Mutating a nanobody against a HicB family antitoxin

The target is a type II toxin-antitoxin system HicB family antitoxin from Flavobacterium.

Target sequence: MKIIKIIVEETKDGFTAYADNIEGIYAGGDTLQEVKQSVLNAIRLLKENNTPENVPDVLKGDYQITYS

Starting nanobody, numbered sequentially along the chain: QVQLVESGGGLVQTGGSLRLSCAASGRTSSRIGTGWFRQAPGKEREFVSSITRSGSHTFYANSVKGRFTISRDNAKNTVYLQMNSLKAEDTAVYYCAAILIEVSGSLHVQVVAYWGQGTQVTVSS

The two are predicted to dock like this:
């Protein structure tokens, strides 16, 4: 079981997030719920736009997402 | 394929300014924006700023808001990062990146597709 660690930061314009153990993901929204949806969209986009060998190992197989 | 060439790095005193350039060549799509990341010695690469392909949306890390401005010249296919009021903690290798950006209302996502080679920025006292 792999863990994707999402770091959430509050800004004056809402919330932003990035993955602690996946480089190149940045997500945002006006609420925490929107940020969580944006994170799922970012993972989908990463998988859709990379060859299998370039997909981060943490995204191969089963994983859980944590937010801090 | 997209190729990215960074320029404009260098040595500057605290309080000074620099403008980084990122020239892109090759095929791009309406989804391919441009972003800047930086990596200080002993740290992981962090997001700095990004701009959509059209220039309609810009994004900034909290640490640079008010000091850095990202802009785009579509005629030259070049993205600029204007860095003002530079501080010692801005010292890093700055990477240009091709970024897949999706914006839907208040939701936005950015996923890096390609990294540039990097340009050194050093801010000294």
């Amino acid at each position: 079981m792999k863990i994707i660690k999402i770091i959430v930061e509050e800004t004056k314009d809402g919330f932003t997030a990035y993955a602690d153990n996946i480089e190149g993901i940045y997500a945002g929204g006006d609420t925490l719920q929107e940020v969580k949806q944006s994170v799922l969209n970012a993972i989908r986009l990463l998988k859709e736009n990379n060859t299998p060998e370039n997909v981060p190992d943490v995204l191969k197989g089963d994983y859980q997402i944590t937010y801090s | 394929q997209v190729q990215l060439v960074e320029s404009g790095g260098g040595l500057v005193q605290t309080g000074g300014s620099l403008r980084l350039s990122c020239a892109a060549s090759g095929r791009t799509s309406s989804r391919i924006g441009t972003g800047w990341f930086r990596q200080a010695p002993g740290k992981e690469r962090e997001f700095v700023s990004s701009i959509t392909r059209s220039g309609s949306h810009t994004f900034y890390a909290n640490s640079v808001k008010g000091r850095f401005t990202i802009s785009r010249d579509n005629a030259k296919n070049t993205v600029y990062l204007q860095m003002n009021s530079l501080k010692a903690e801005d010292t890093a290798v700055y990477y240009c990146a091709a970024i897949l950006i999706e914006v839907s209302g208040s939701l936005h996502v950015q996923v890096v597709a390609y990294w540039g080679q990097g340009t050194q920025v050093t801010v000294s006292s």

All structures and binding outcomes here were predicted by computer, and none was measured.

The first candidate changed the binder's CDR3 loop: Leu100 to Ser, Val111 to Ile and Val112 to Arg. Leu100 had touched the target's Asn49, Val111 its helix residues Ala42, Leu45 and Leu46, and Val112 its Gly24. The candidate was expected to be a weaker binder. It had no reliable modelled pose, and no single mutation could be blamed, so the starting design remained the baseline.

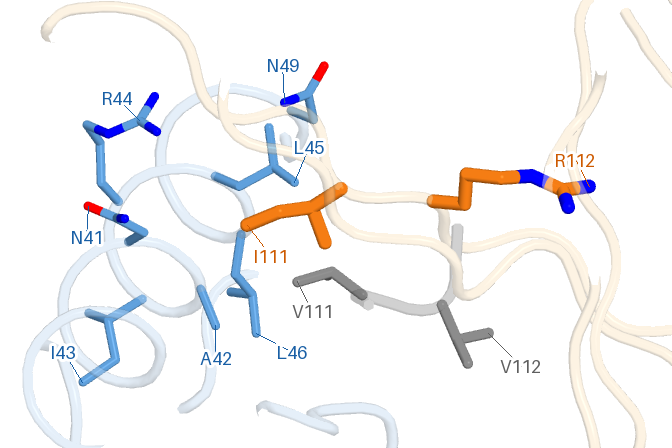
Val111 to Ile and Val112 to Arg, overlaid on the earlier pose near Ala42, Leu45 and Leu46, with old side chains gray, new ones orange and target residues blue. These views use one predicted model apiece and draw its polar contacts as dashes; the description keeps to bonds found in a majority of the models.

Next came Glu102 to Leu. The binder's glutamate had formed a salt bridge with the target's Arg44 and rested against Leu45. This mutation was predicted to diminish binding. The resulting pose was uncertain, but leucine can neither pair with a charge nor hydrogen-bond, which may explain the loss.

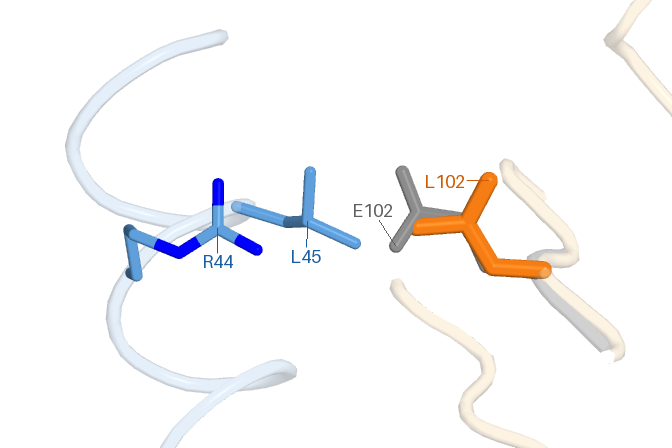
Glu102 to Leu, with target Arg44 and Leu45.

Glu102 to Trp replaced the same partner of Arg44 and Leu45 with an aromatic ring. A weaker binder was expected here too, again without a dependable pose. Together, these candidates suggested that hydrophobic bulk was a poor substitute for an acidic group beside this helix.

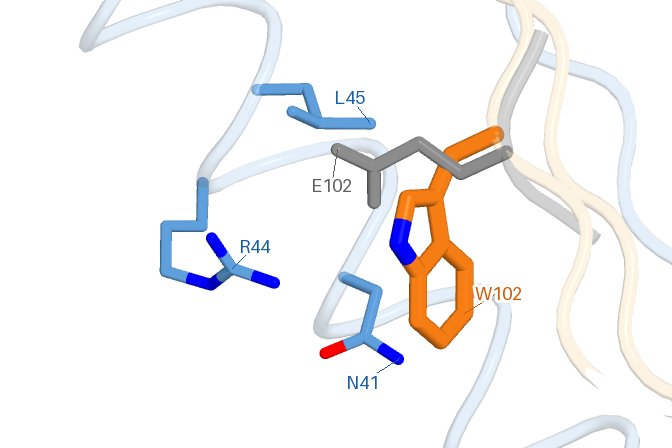
Glu102 to Trp, with target Asn41, Arg44 and Leu45.

Leu107 to Glu altered a binder residue lying against the helix at Glu34 and Gln37. Predicted binding was essentially unchanged, and the baseline stayed. The glutamate hydrogen-bonded to the target's Ser38 but brought a negative charge close to Glu34, so attraction and repulsion may have cancelled.

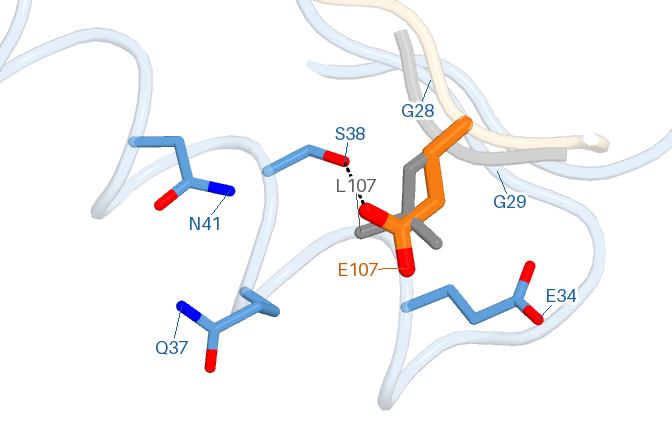
Leu107 to Glu, with target Glu34, Gln37 and Ser38.

The following candidate carried Ser106 to Gln. The serine had touched the target's Asp30 and hydrogen-bonded to Glu34. The change was predicted to diminish binding. No trustworthy pose emerged, though the longer, neutral side chain may have lost that bond without gaining anything in return.

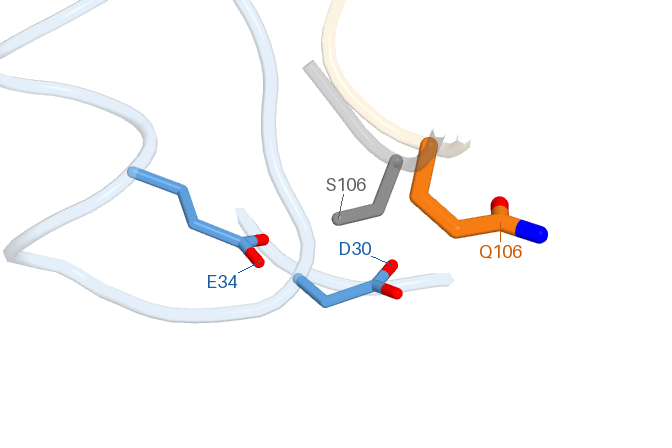
Ser106 to Gln, with target Asp30 and Glu34.

Gln110 to Met changed a binder residue that lay against the target's Tyr26 and was hydrogen-bonded to it backbone to backbone. Binding was expected to stay about the same, and the mutation was not kept. Methionine preserved both interactions, suggesting that the glutamine's amide added little.

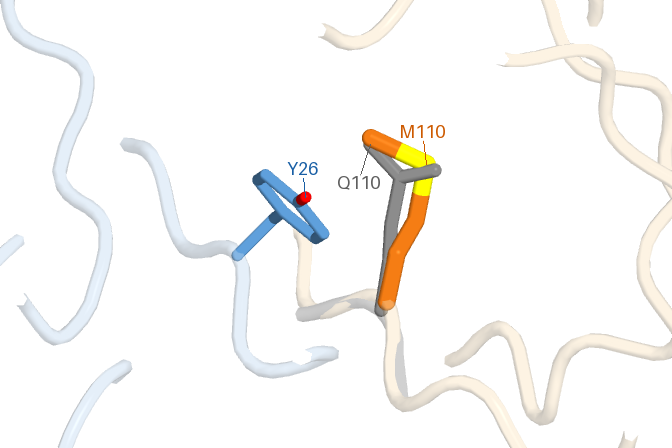
Gln110 to Met, with target Tyr26.

With Val112 to Thr, a hydroxyl replaced a methyl group on the binder residue that touched the target's Gly24 and paired with its backbone. This candidate was expected to be a weaker binder. Its pose was unresolved, but since the side chains are similar in shape, the added polarity was a plausible cause.

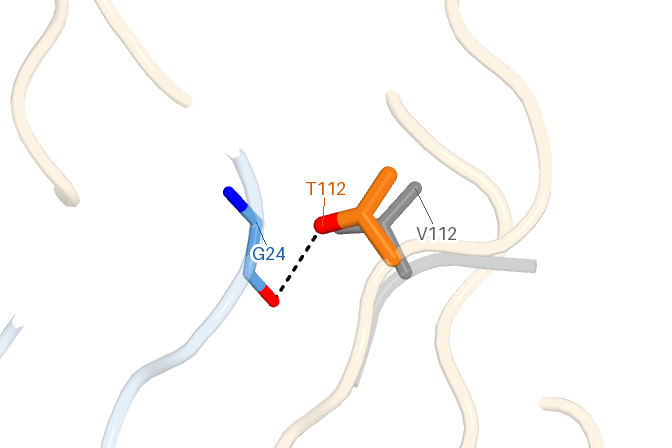
Val112 to Thr, with target Gly24.

Leu107 to Gln returned to the leucine beside the target's Glu34 and Gln37. The mutation was predicted to boost binding and entered the baseline. Glutamine still lay against Glu34 and hydrogen-bonded to its backbone and to Ser38. Comparison with glutamate suggested that this site rewarded hydrogen bonding when it came without a negative charge.

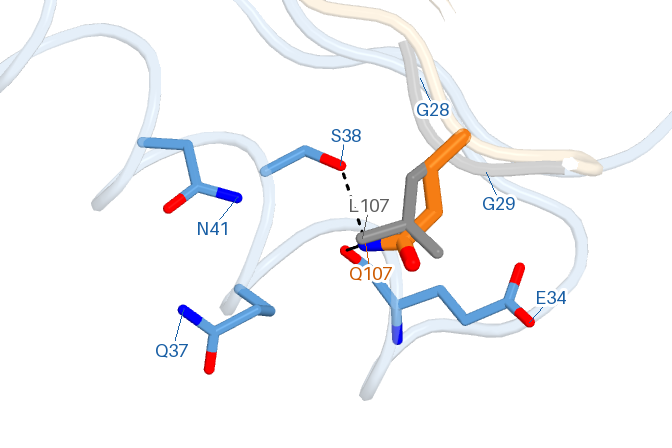
Leu107 to Gln, with target Glu34, Gln37 and Ser38.

The next candidate combined Gln107 to Leu, Val111 to Leu and Val112 to Leu. The glutamine had bonded to the target's Glu34 and Ser38, Val111 had nestled among Ala42, Leu45 and Leu46, and Val112 had met Gly24. A much weaker binder was expected, and no credible pose was found. The reversion presumably gave up the previous gain, while the larger leucines may have crowded the valines' sites.

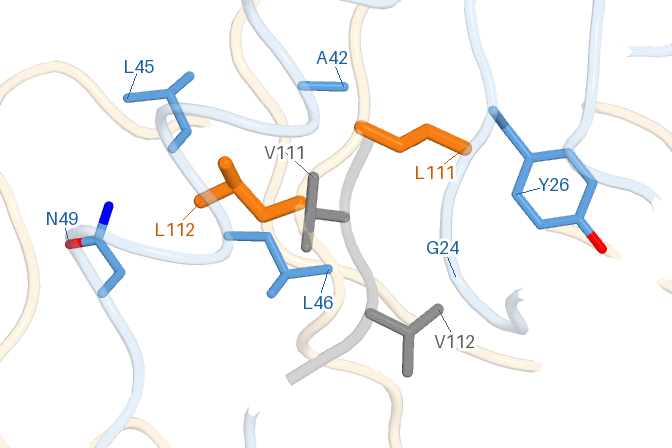
Val111 to Leu and Val112 to Leu, with target Gly24, Ala42, Leu45 and Leu46.

His108 to Trp, Val109 to Thr and Gln110 to Ile were then tried together. His108 had touched the target's Ala27 and Gly28, pairing with the latter's backbone. Val109 had faced Ser38, Asn41 and Ala42, and Gln110 had paired with the backbone of Tyr26. The set was expected to make a stronger binder and became the baseline.

Both backbone pairings survived. Tryptophan extended its reach to Thr16 and Tyr26, threonine hydrogen-bonded to the Ser38 backbone, and isoleucine lay against Tyr26, although the binder's Leu100 lost a contact with Leu45. Broader coverage of the target's strands and the added bond probably helped, but their contributions could not be separated.

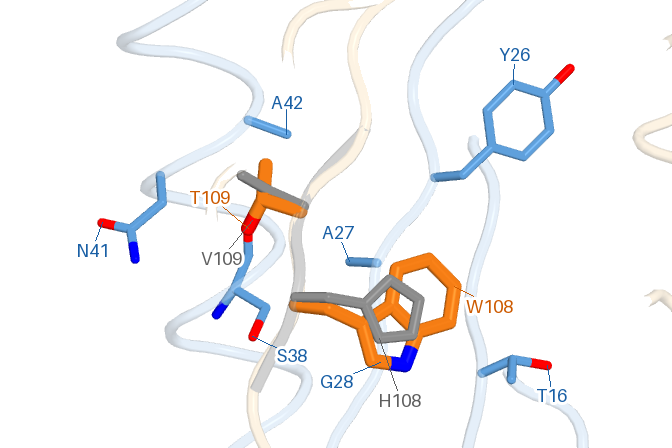
Val109 to Thr and His108 to Trp, with target Thr16, Tyr26, Gly28 and Ser38.

Another candidate joined Glu102 to Thr, Ser106 to Gly and Ile110 to Lys. These binder residues had engaged, respectively, Arg44 and Leu45, Asp30 and Glu34, and Tyr26. The combination was predicted to diminish binding sharply. Threonine and glycine only grazed the target, while lysine retained the Tyr26 contacts. The binder's framework Phe47 also left Tyr26, and Thr109 lost its bond to Ser38. The missing polar interactions probably contributed.

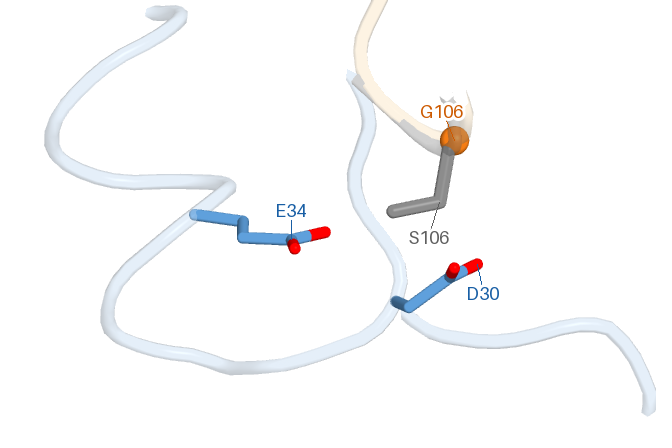
Ser106 to Gly, with target Asp30 and Glu34.

Ser106 to Lys, Trp108 to Ile and Ile110 to Tyr followed. The serine had met the target's Asp30 and Glu34, the tryptophan had covered Thr16 and Tyr26 through Gly28, and the isoleucine had rested on Tyr26. This was expected to be a far weaker binder. Losing the broad ring might have mattered, but with no reliable pose the cause remained open.

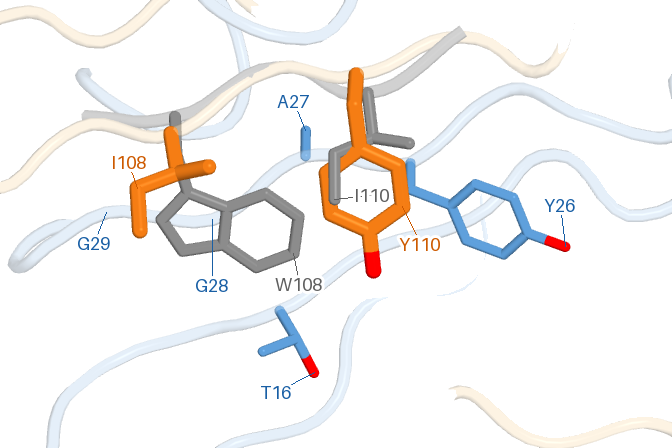
Trp108 to Ile and Ile110 to Tyr, with target Thr16, Tyr26 and Gly28.

Gln107 to Arg, Thr109 to Val and Ile110 to Lys came next. Gln107 had hydrogen-bonded to the target's Glu34 and Ser38, Thr109 to Ser38, and Ile110 to the Tyr26 backbone. Together they were predicted to diminish binding. Lysine kept the backbone pairing, but arginine and valine merely leaned on the helix, with no salt bridge to Glu34. The lost hydrogen bonds were a likely reason.

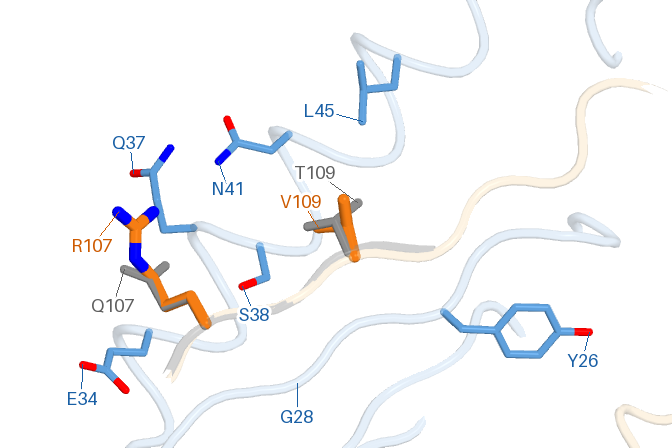
Thr109 to Val and Gln107 to Arg, with target Glu34, Gln37 and Ser38.

Leu100 to Phe enlarged a binder residue touching the target's Asn49. Little change in binding was expected, so the baseline stood. The ring reached Leu45 as well as Asn49, showing that an extra contact need not bring a predicted gain.

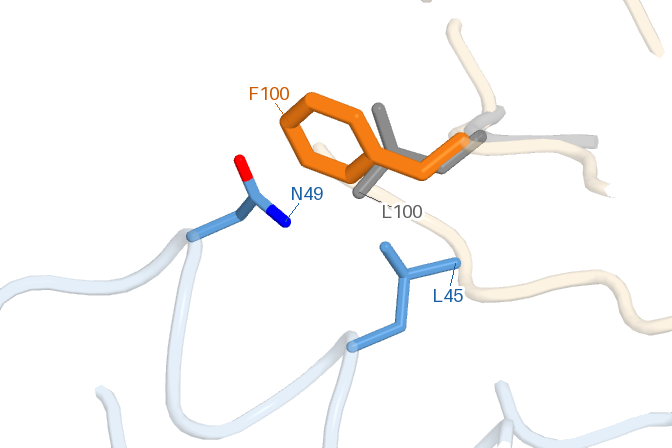
Leu100 to Phe, with target Leu45 and Asn49.

Ala113 to Met lengthened a CDR3 residue that had made no consistent contact with the target. It was predicted to boost binding and was carried forward. Methionine reached Asn49, and the binder's Glu102 and Thr109 both gained hydrogen bonds to Asn41. The flexible side chain may have filled unused space and helped settle the loop against the helix.

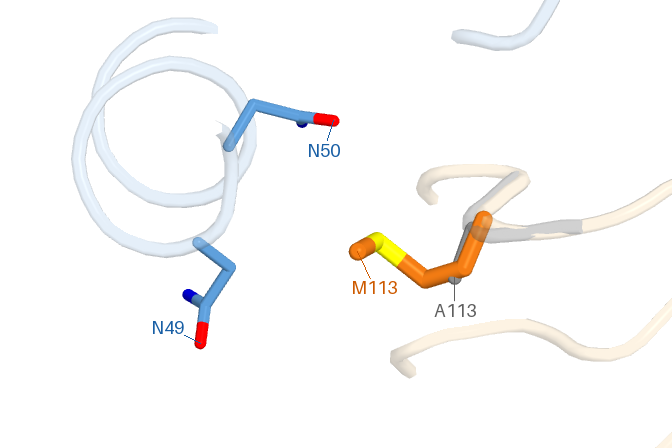
Ala113 to Met, with target Asn49 and Asn50.

A further candidate combined Leu100 to Ile, Ile101 to Leu and Ser106 to Arg. Leu100 had touched the target's Asn49, Ile101 had lacked a steady partner, and Ser106 had met Asp30 and hydrogen-bonded to Glu34. The result was expected to be a stronger binder and became the baseline.

Isoleucine kept the Asn49 contact, Leu101 remained unengaged, and arginine formed a salt bridge with Asp30. The binder's Trp108 gained a backbone-mediated bond to Ser38 but left Thr16, Thr109 shifted its bond from the Ser38 backbone to the side chain, and Glu102 lost its salt bridge with Arg44. The new charge pair plausibly helped, though it was never tested alone.

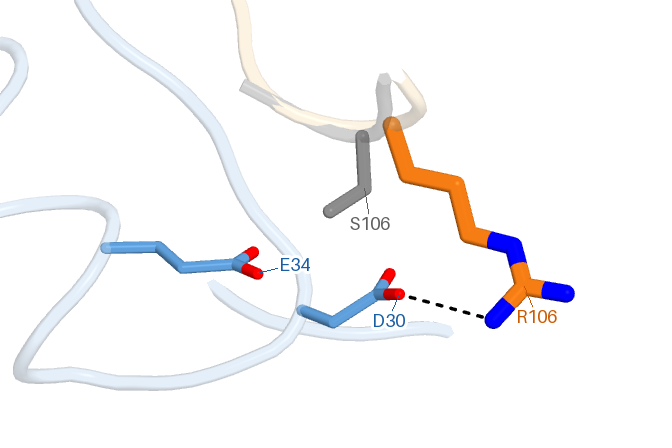
Ser106 to Arg, with target Asp30 and Glu34.

That candidate was the best overall, expected to be a much stronger binder than the starting design, and its interface was modelled with confidence. It carried Ile100, Leu101, Arg106, Gln107, Trp108, Thr109, Ile110 and Met113.

Final sequence: QVQLVESGGGLVQTGGSLRLSCAASGRTSSRIGTGWFRQAPGKEREFVSSITRSGSHTFYANSVKGRFTISRDNAKNTVYLQMNSLKAEDTAVYYCAAIILEVSGRQWTIVVMYWGQGTQVTVSS

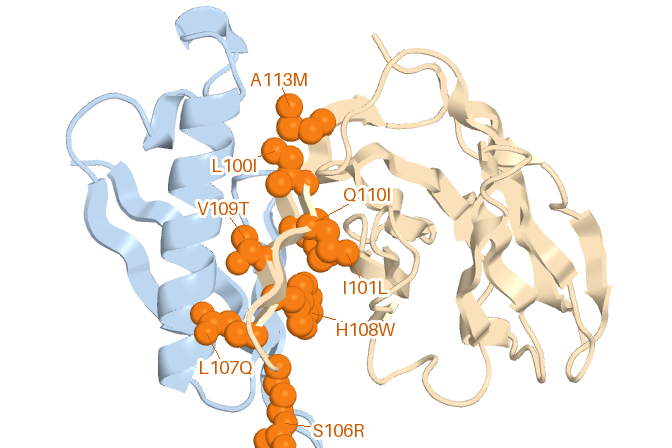
The final complex, with the target pale blue, the binder pale orange and side chains that differ from the start as orange spheres.

The predictions favored a CDR3 that paired its backbone at 108, 110 and 112 with the target's Gly28, Tyr26 and Gly24 while also lining the neighbouring helix. On the helix side, they favored neutral hydrogen-bonding residues near Ser38 (Gln107 and Thr109), glutamate at 102 near Asn41 and Arg44, and nonpolar side chains at 100 and 113 beside Asn49. Valine remained the choice at 111 and 112. Trp108 over the strands and Arg106 by Asp30 were favored too, although, like Thr109, only within combinations. Position 110 was more tolerant, and framework contacts with Tyr26 and Glu23 supported the loop.

The predictions argued against hydrophobic replacements at 102, threonine at 112, glutamine at 106 and, less certainly, larger residues at 111 and 112. Glutamate at 107, beside the target's Glu34, offered no advantage.